The starting design is an 89-residue minibinder modelled against a putative phi ETA-like protein from Staphylococcus.

Target sequence: MSIFDKYNLFDQDGRKVISVVPIKDRYNVAGVANAIFAGQMWDMSEAELMRFKATHNLFLEQELGTQKTIFDF

Starting binder: NSSKSNRKLAKRIAKIILKEFPDEKELHKAAAYLINIIDGDVAAKEKGAKELLDTLAKNGVSYKEIESAKKSKEAKAILKEAAYKVLRQ

Here is the predicted structure of the unmutated complex.
């Protein structure tokens, strides 16, 4: 069983709104505090997560073109 | 032990839970919740990380025992109890 790293999803403005903890072939999806999904938590399949991401226009950090990790100075 | 060190250890333990107990849904939920609290993404108090570590210590479970827990049903049971205590807060 592979180890899985937690990651976040961001809105169009680069605000963190979702935390994803992968567990086997499913995902624990939680709303980040003080954001639009705060207090919500779901158990999703990969397909459900991809649909959720598309429906709400959410992005992985690298999809935002963030330079903090790549160009850390 | 500083609060920062306790949070790092608790996060490592939570990640081990996710890796080594793949079929334990309630345990996974507790571990994910703890990770999100420690990372500051879910509104929570530091109490969850301390409570997990305190419960493990009270039951004599070391980090090495947690890493080998897939081979020890006793350590697995103690870890499950500790995770559920975190969920009850």
């Amino acid at each position: 069983m592979s180890i899985f790293d937690k990651y976040n999803l961001f809105d169009q403005d680069g605000r963190k709104v979702i935390s994803v903890v992968p567990i086997k072939d499913r995902y624990n999806v939680a709303g980040v505090a003080n954001a639009i999904f705060a207090g919500q938590m779901w158990d999703m399949s990969e397909a459900e997560l991809m649909r959720f991401k598309a429906t709400h226009n959410l992005f992985l950090e690298q999809e935002l073109g963030t330079q903090k990790t790549i160009f850390d100075f | 032990n500083s609060s920062k060190s306790n949070r790092k250890l608790a996060k490592r333990i939570a990640k081990i839970i996710l890796k080594e107990f793949p079929d334990e849904k309630e345990l996974h939920k507790a571990a994910a919740y703890l990770i999100n609290i420690i990372d500051g993404d879910v509104a929570a108090k530091e109490k969850g990380a301390k409570e997990l570590l305190d419960t493990l210590a009270k039951n004599g479970v070391s980090y090495k025992e947690i890493e080998s827990a897939k081979k020890s049903k006793e350590a697995k049971a103690i870890l499950k109890e500790a995770a559920y205590k975190v969920l009850r807060q």

The binder's second helix lies across the target's strands, with His28, Ala32 and Asn36 facing them. Binder Asp39 and Asp41 meet target lysines at one end of the site, while Leu18, Pro22 and Asp23 meet target Ile23 and Lys24 at the other. All structures and outcomes here are computed predictions, and real binding may differ. Each design mutates the incumbent, the best binder so far, and is compared with it.

The first design has glutamine in place of Pro22, leucine in place of Asp23 and proline in place of Val42. Pro22 and Asp23 contact target Lys24, the latter by a salt bridge, and Val42 grazes target Ala30, Gly31 and Ala33. The mutations are expected to lower affinity sharply. No reliable pose emerges, perhaps through the lost charge pair or altered loop shapes.

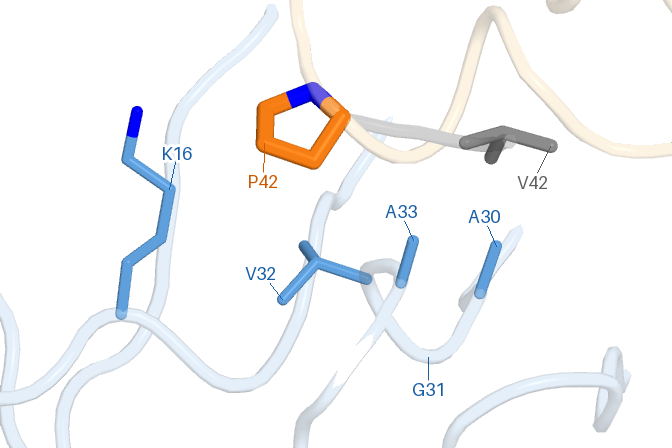
Proline in place of Val42 near target Ala30, Gly31 and Ala33, with the old side chain gray, the new one orange and target residues blue. The close-ups each come from a single predicted structure, whose polar contacts are dashed; the discussion ignores those that don't recur across predictions.

Next comes isoleucine in place of Leu87, a fifth-helix residue without lasting target contact. Assuming the binder acquires it, the complex is predicted to be about as stable as before. Isoleucine also stays clear of the target, which probably explains the indifference. The incumbent stays.

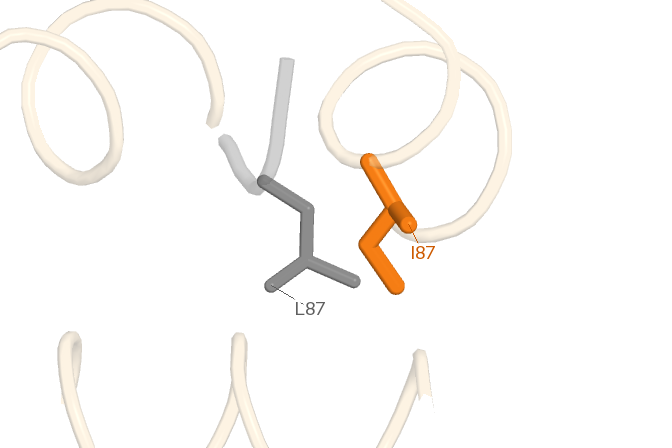
Isoleucine in place of Leu87, with the old binder laid onto the new pose and no target residue close enough to draw.

Methionine goes in place of Ala32, whose methyl group rests against target Val21 and Asn28. This variant loses much of its predicted affinity and cannot be placed with confidence. The helix probably sits too close to the strands here to admit a long side chain.

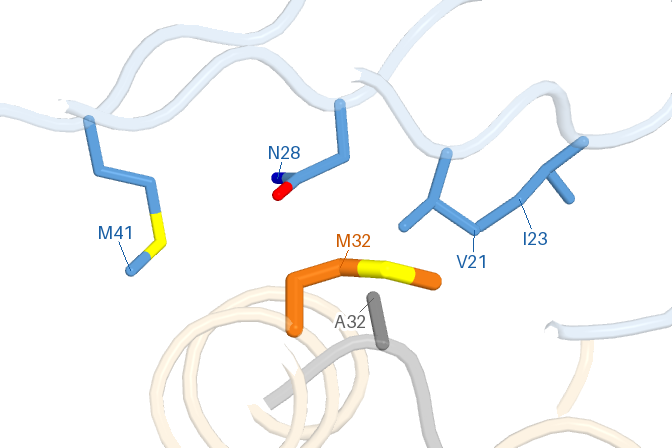
Methionine in place of Ala32, with target Val21, Ile23, Asn28 and Met41.

The following design has tyrosine in place of Asp41. This loop aspartate forms salt bridges with target Lys6 and Lys16, hydrogen-bonds to target Asn8, touches target Val32 and makes a backbone hydrogen bond with target Ala33. Predicted affinity is severely compromised, and the pose becomes uncertain. A bulky neutral ring presumably cannot replace a compact carboxylate between two positive charges.

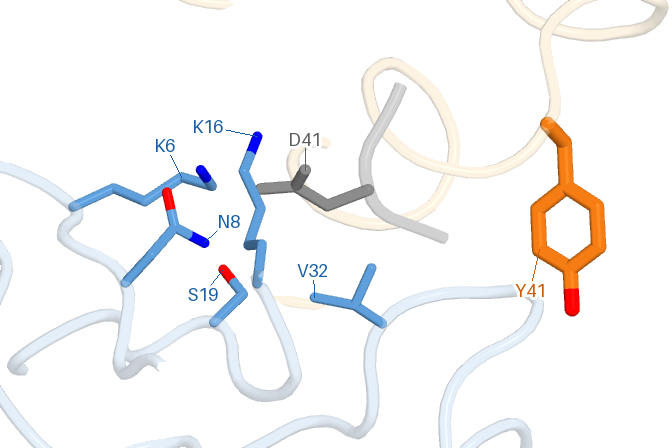
Tyrosine in place of Asp41, laid onto the earlier pose, with target Lys6, Asn8 and Lys16.

Phenylalanine in place of Lys19, alanine in place of Asp23 and leucine in place of Asp41 arrive together. Lys19 has no regular target partner, while both aspartates pair with target lysines. Introducing them greatly decreases computed affinity, leaving no dependable pose. Losing the Asp41 charge could suffice, though the mutations are not separated.

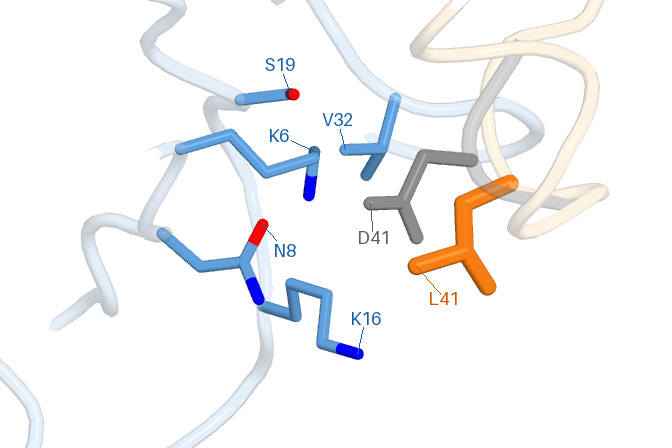
Leucine in place of Asp41, with target Lys6, Asn8 and Lys16.

Another design has glycine in place of Asp39 and proline in place of Asp41, both salt-bridge partners of target Lys6. The model says the pair greatly weakens the interface, and it finds no convincing arrangement. Both negative charges are gone, and glycine and proline may also distort the turn out of the second helix.

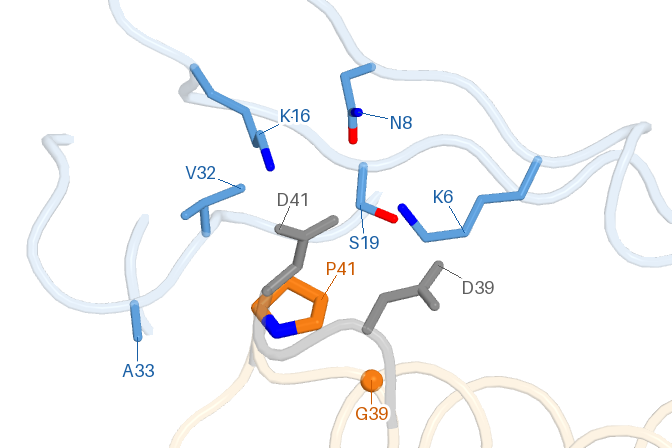
Glycine in place of Asp39 and proline in place of Asp41, with target Lys6, Asn8 and Lys16.

Glutamate in place of Asp23 is combined with phenylalanine in place of Asn36. Asp23 pairs with target Lys24, and Asn36 hydrogen-bonds to target Ser19. These mutations are expected to lower affinity substantially, and the binding mode is unresolved. Glutamate keeps its predecessor's charge, so the large ring, unable to make that hydrogen bond, is the likelier cause.

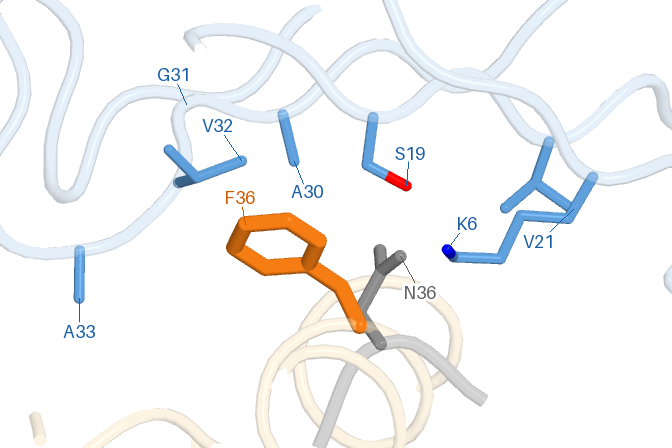
Phenylalanine in place of Asn36, with target Ser19, Val21 and Ala30.

Next are glutamate in place of Ile35, which leans on target Lys6, and aspartate in place of Val42, which skims target Ala30, Gly31 and Ala33. With both, the modelled complex is far less stable and has no trustworthy pose. A carboxylate may be poorly suited to that small, uncharged patch, but either mutation could be responsible.

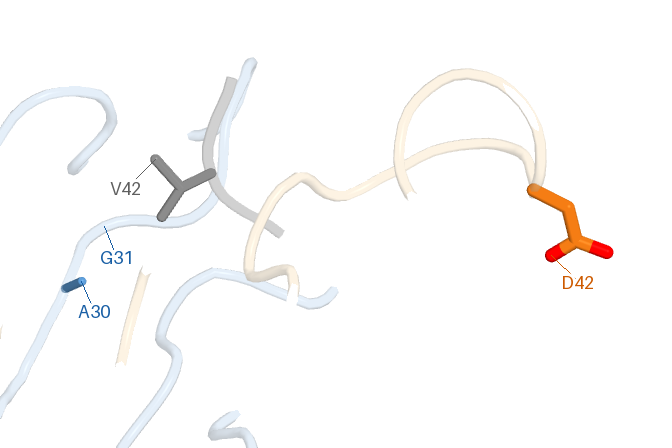
Aspartate in place of Val42, laid onto the earlier pose, with target Ala30 and Gly31.

The next design has proline in place of Ala44, aspartate in place of Lys73 and isoleucine in place of Leu87. Ala44 is in a loop and the others in the fifth helix, none in steady contact with the target. The variant gains a great deal of predicted affinity and becomes the incumbent, carrying all three forward. The pose shifts: binder Ile87 takes over from Leu18 against target Ile23, binder Tyr33 meets target Met41, and binder Tyr84 touches target Asp5 and hydrogen-bonds to the target's Lys6 backbone. Pro44 and Asp73 remain out of contact. Since Ile87 alone made little difference, they may help indirectly, perhaps by stiffening the loop or repositioning the helix.

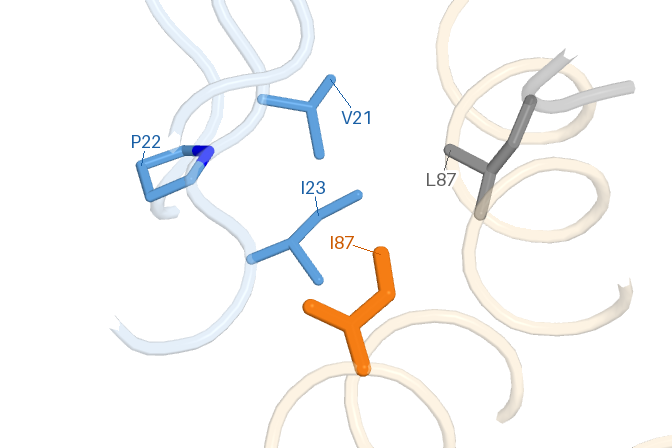
Isoleucine in place of Leu87, with the old binder laid onto the new pose, beside target Val21, Pro22 and Ile23.

Aspartate goes in place of Glu46, a loop residue that brushes target Ala33, Ala38 and Gly39. Predicted affinity is badly compromised. The shorter side chain loses touch with the target and the pose shifts again. Binder Pro22 gains a backbone hydrogen bond to target Lys24, but binder Tyr84 and Ile87 lose their contacts. Glu46's faint contacts hardly explain so large an effect.

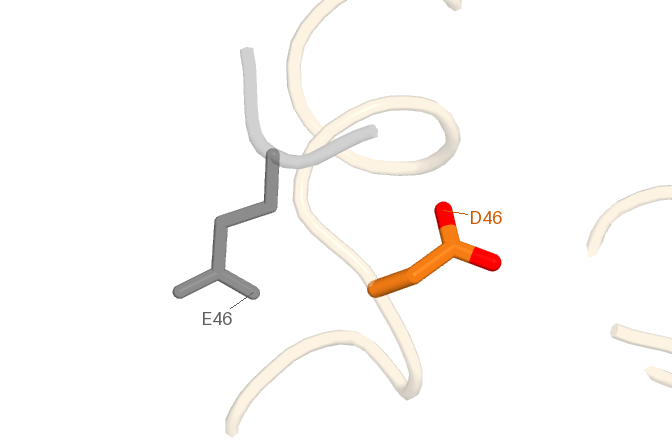
Aspartate in place of Glu46, with the old binder laid onto the new pose and no target residue within drawing range.

Then come tyrosine in place of Asp39, serine in place of Asp41 and tyrosine in place of Ile87. The aspartates engage the target's Lys6 and Lys16 region, and Ile87 lies against target Ile23. Introducing these decreases modelled affinity steeply, and the binder finds no clear position. Serine is small and polar but neutral, so the result is consistent with a need for charge, although the tyrosines may contribute.

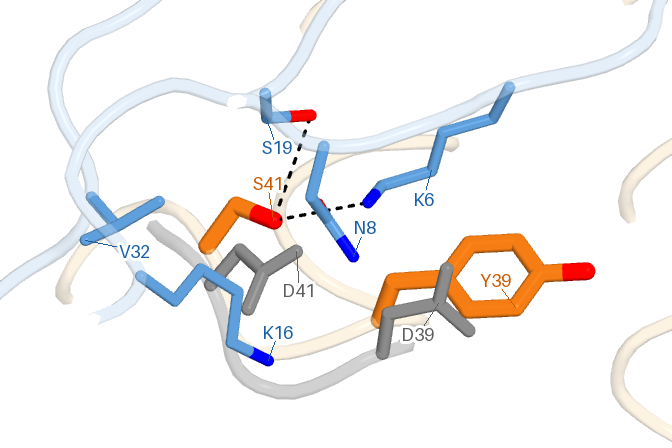
Tyrosine in place of Asp39 and serine in place of Asp41, with target Lys6, Asn8 and Lys16.

This design has alanine in place of Leu27 and asparagine in place of Ile35, both in the second helix. Leu27 makes no persistent target contact, while Ile35 now touches target Lys6 and Val21. The model says the pair strengthens the interface, and both join the incumbent. Ala27 stays out of contact, Asn35 keeps only the Lys6 contact, and binder Lys29 reaches target Met41. Smaller side chains may let the helix settle better, but neither mutation can be credited alone.

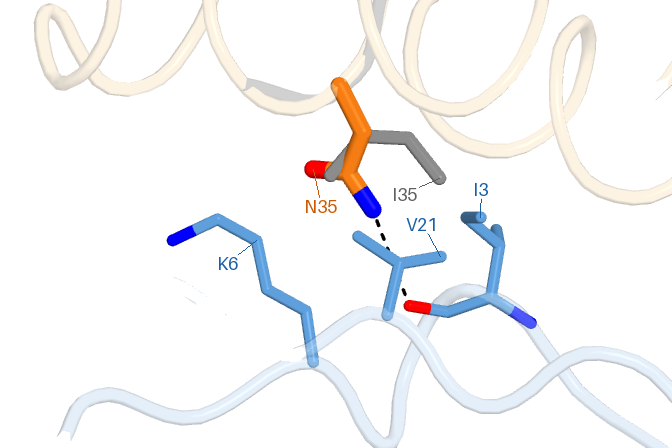
Asparagine in place of Ile35, with target Ile3, Lys6 and Val21.

Tryptophan in place of His28, phenylalanine in place of Asp41 and arginine in place of Val42 follow. His28 rests on target Ile23, Asp41 holds its polar network, and Val42 lightly meets the patch around target Gly31. The mutations are expected to lower affinity drastically, with no credible pose. Added bulk and another loss of the Asp41 carboxylate are both plausible causes.

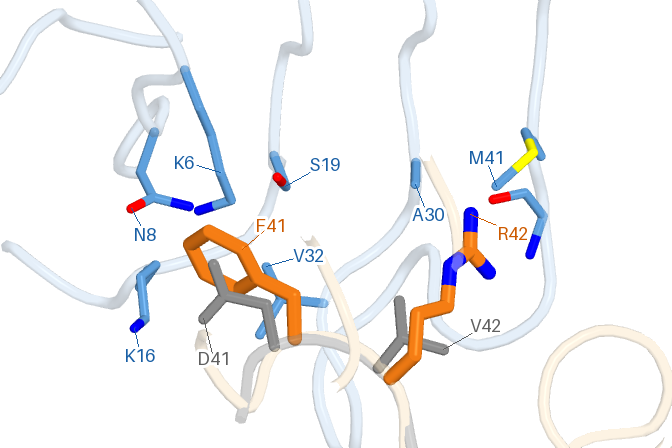
Phenylalanine in place of Asp41 and arginine in place of Val42, laid onto the earlier pose, with target Lys6, Lys16, Ala30 and Met41.

Lysine goes in place of Glu81, a fifth-helix residue with no consistent target contact. Assuming the binder acquires it, the predicted complex is roughly as stable as before. Lys81 reaches target Phe4, but this probably peripheral contact brings no clear benefit, and the mutation is not kept.

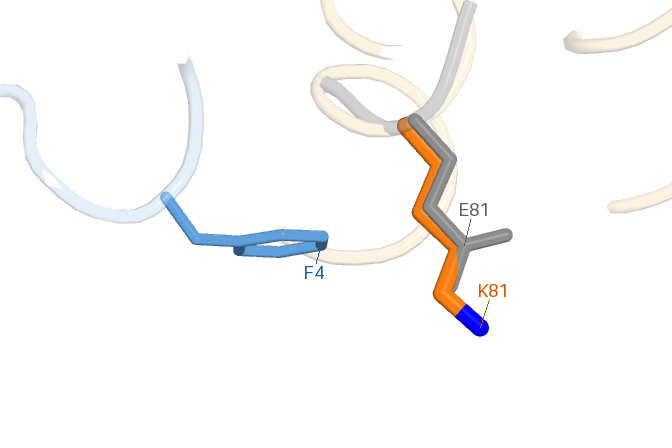
Lysine in place of Glu81, with target Phe4.

Next is leucine in place of Lys29, which lies along target Met41. The variant loses predicted affinity. Leucine only grazes target Asn28 and Met41, suggesting that lysine's long, flexible chain reaches the methionine better than a shorter, branched one.

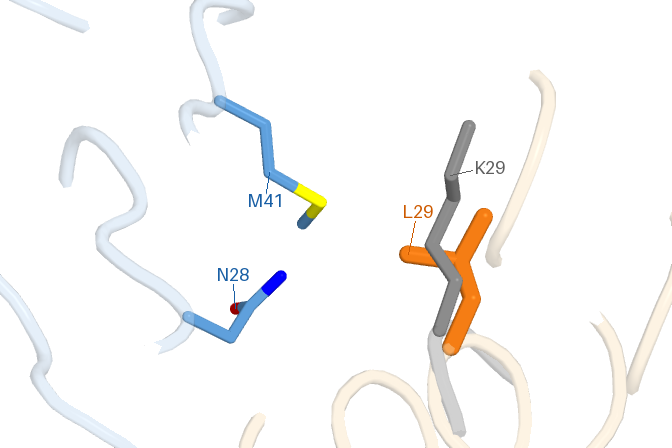
Leucine in place of Lys29, with target Asn28 and Met41.

Isoleucine goes in place of Val42, still in light contact with target Ala30, Gly31 and Ala33. Predicted affinity is improved, and the incumbent takes this mutation. Ile42 brushes target Ala30, Gly31 and now Met41. One extra carbon may fill this patch better while keeping valine's nonpolar, branched character, though the contacts remain faint.

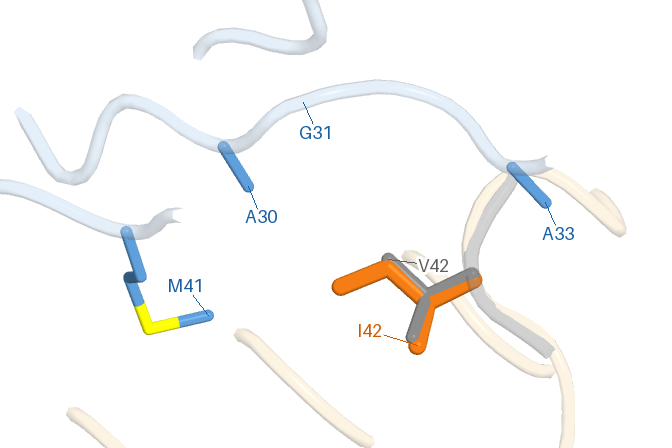
Isoleucine in place of Val42, with target Ala30, Gly31, Ala33 and Met41.

Threonine in place of Asn36 comes with tryptophan in place of Glu81 and asparagine in place of Tyr84. Asn36 hydrogen-bonds to target Ser19, and the other two have no steady target contact in this incumbent. Introducing them decreases computed affinity by a wide margin. Thr36 keeps the hydrogen bond and touches target Lys6, Trp81 stays clear, and Asn84 skims target Phe4. Binder Lys29 loses target Met41, which may contribute, but the contacts leave the size of the drop unexplained.

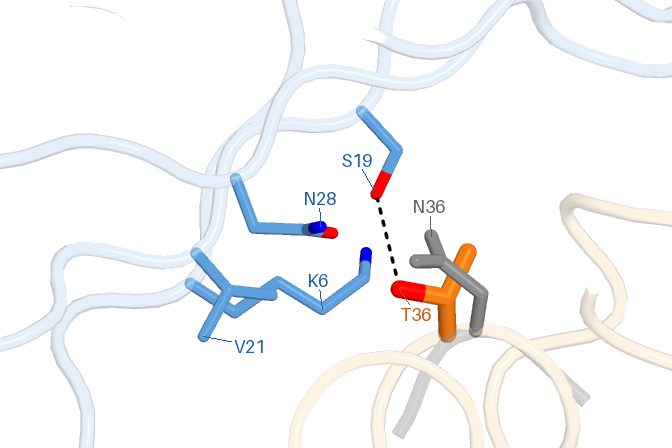
Threonine in place of Asn36, with target Lys6, Ser19, Val21 and Asn28.

Another design has glutamine in place of Glu24 and proline in place of Ala77. Binder Glu24 now forms a salt bridge with target Lys24, and Ala77 just reaches target Ile3. The model says the interface is left essentially intact, and the incumbent stays. Gln24 only brushes the lysine, and Pro77 grazes target Phe4. This salt bridge appears dispensable, unless the mutations offset each other.

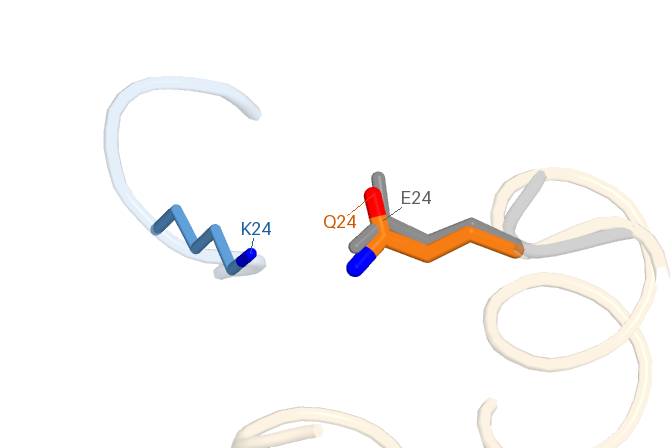
Glutamine in place of Glu24, with target Lys24.

Isoleucine in place of Ala32, lysine in place of Asn35 and serine in place of Glu81 are tried together. Ala32 sits against target Val21 and Asn28, Asn35 against target Lys6, and Glu81 has no regular partner. The mutations are expected to lower affinity heavily, and no pose is well defined. Isoleucine may crowd the strands as methionine seemed to, while the new lysine may repel target Lys6.

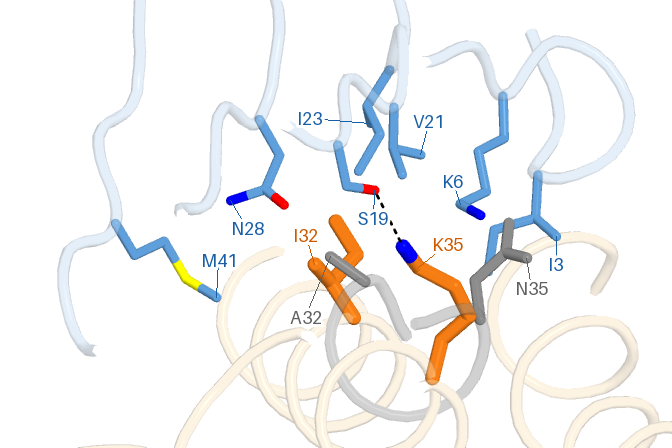
Isoleucine in place of Ala32 and lysine in place of Asn35, with target Lys6, Val21 and Asn28.

The best design overall carries Ala27, Asn35, Ile42, Pro44, Asp73 and Ile87. It is predicted to bind far better than the start, with a confidently modelled interface.

Final binder: NSSKSNRKLAKRIAKIILKEFPDEKEAHKAAAYLNNIIDGDIAPKEKGAKELLDTLAKNGVSYKEIESAKKSDEAKAILKEAAYKVIRQ

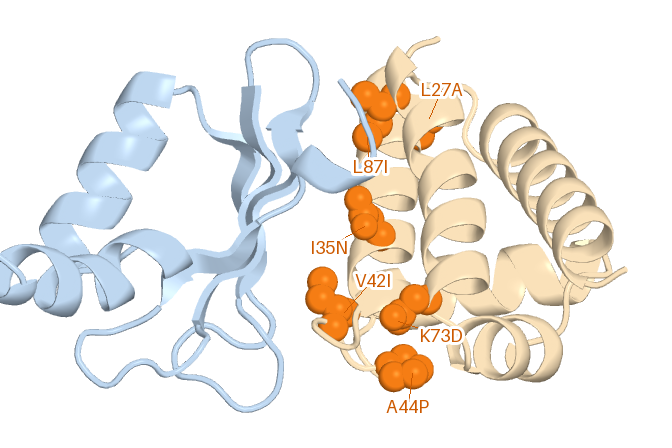
The final complex, with the target pale blue, the binder pale orange and side chains differing from the start as orange spheres.

Against this target, the predictions favor a binder whose second helix lies close to the strands and leads into an acidic turn. Binder Asp41 serves target Lys6, Asn8 and Lys16, supported by Asp39, and every design replacing it fares far worse. Position 32 needs to stay small against target Val21 and Asn28. Compact polar asparagines suit positions 35 and 36, facing target Lys6 and Ser19.

Around that core, the predictions favor long-reaching Lys29 and aromatic Tyr33 on target Met41, His28 and Ile87 on target Ile23, and nonpolar Ile42 near target Ala30 and Gly31. Binder Lys80 adds a contact with target Ile3, while the charge pair with target Lys24 looks less important. Pro44 and Asp73 are worth keeping with Ile87, and Asn35 with Ala27, since their gains come as groups. The clearest things to avoid are bulk at position 32, loss of the carboxylate at 41, and shorter side chains at 29 or 46.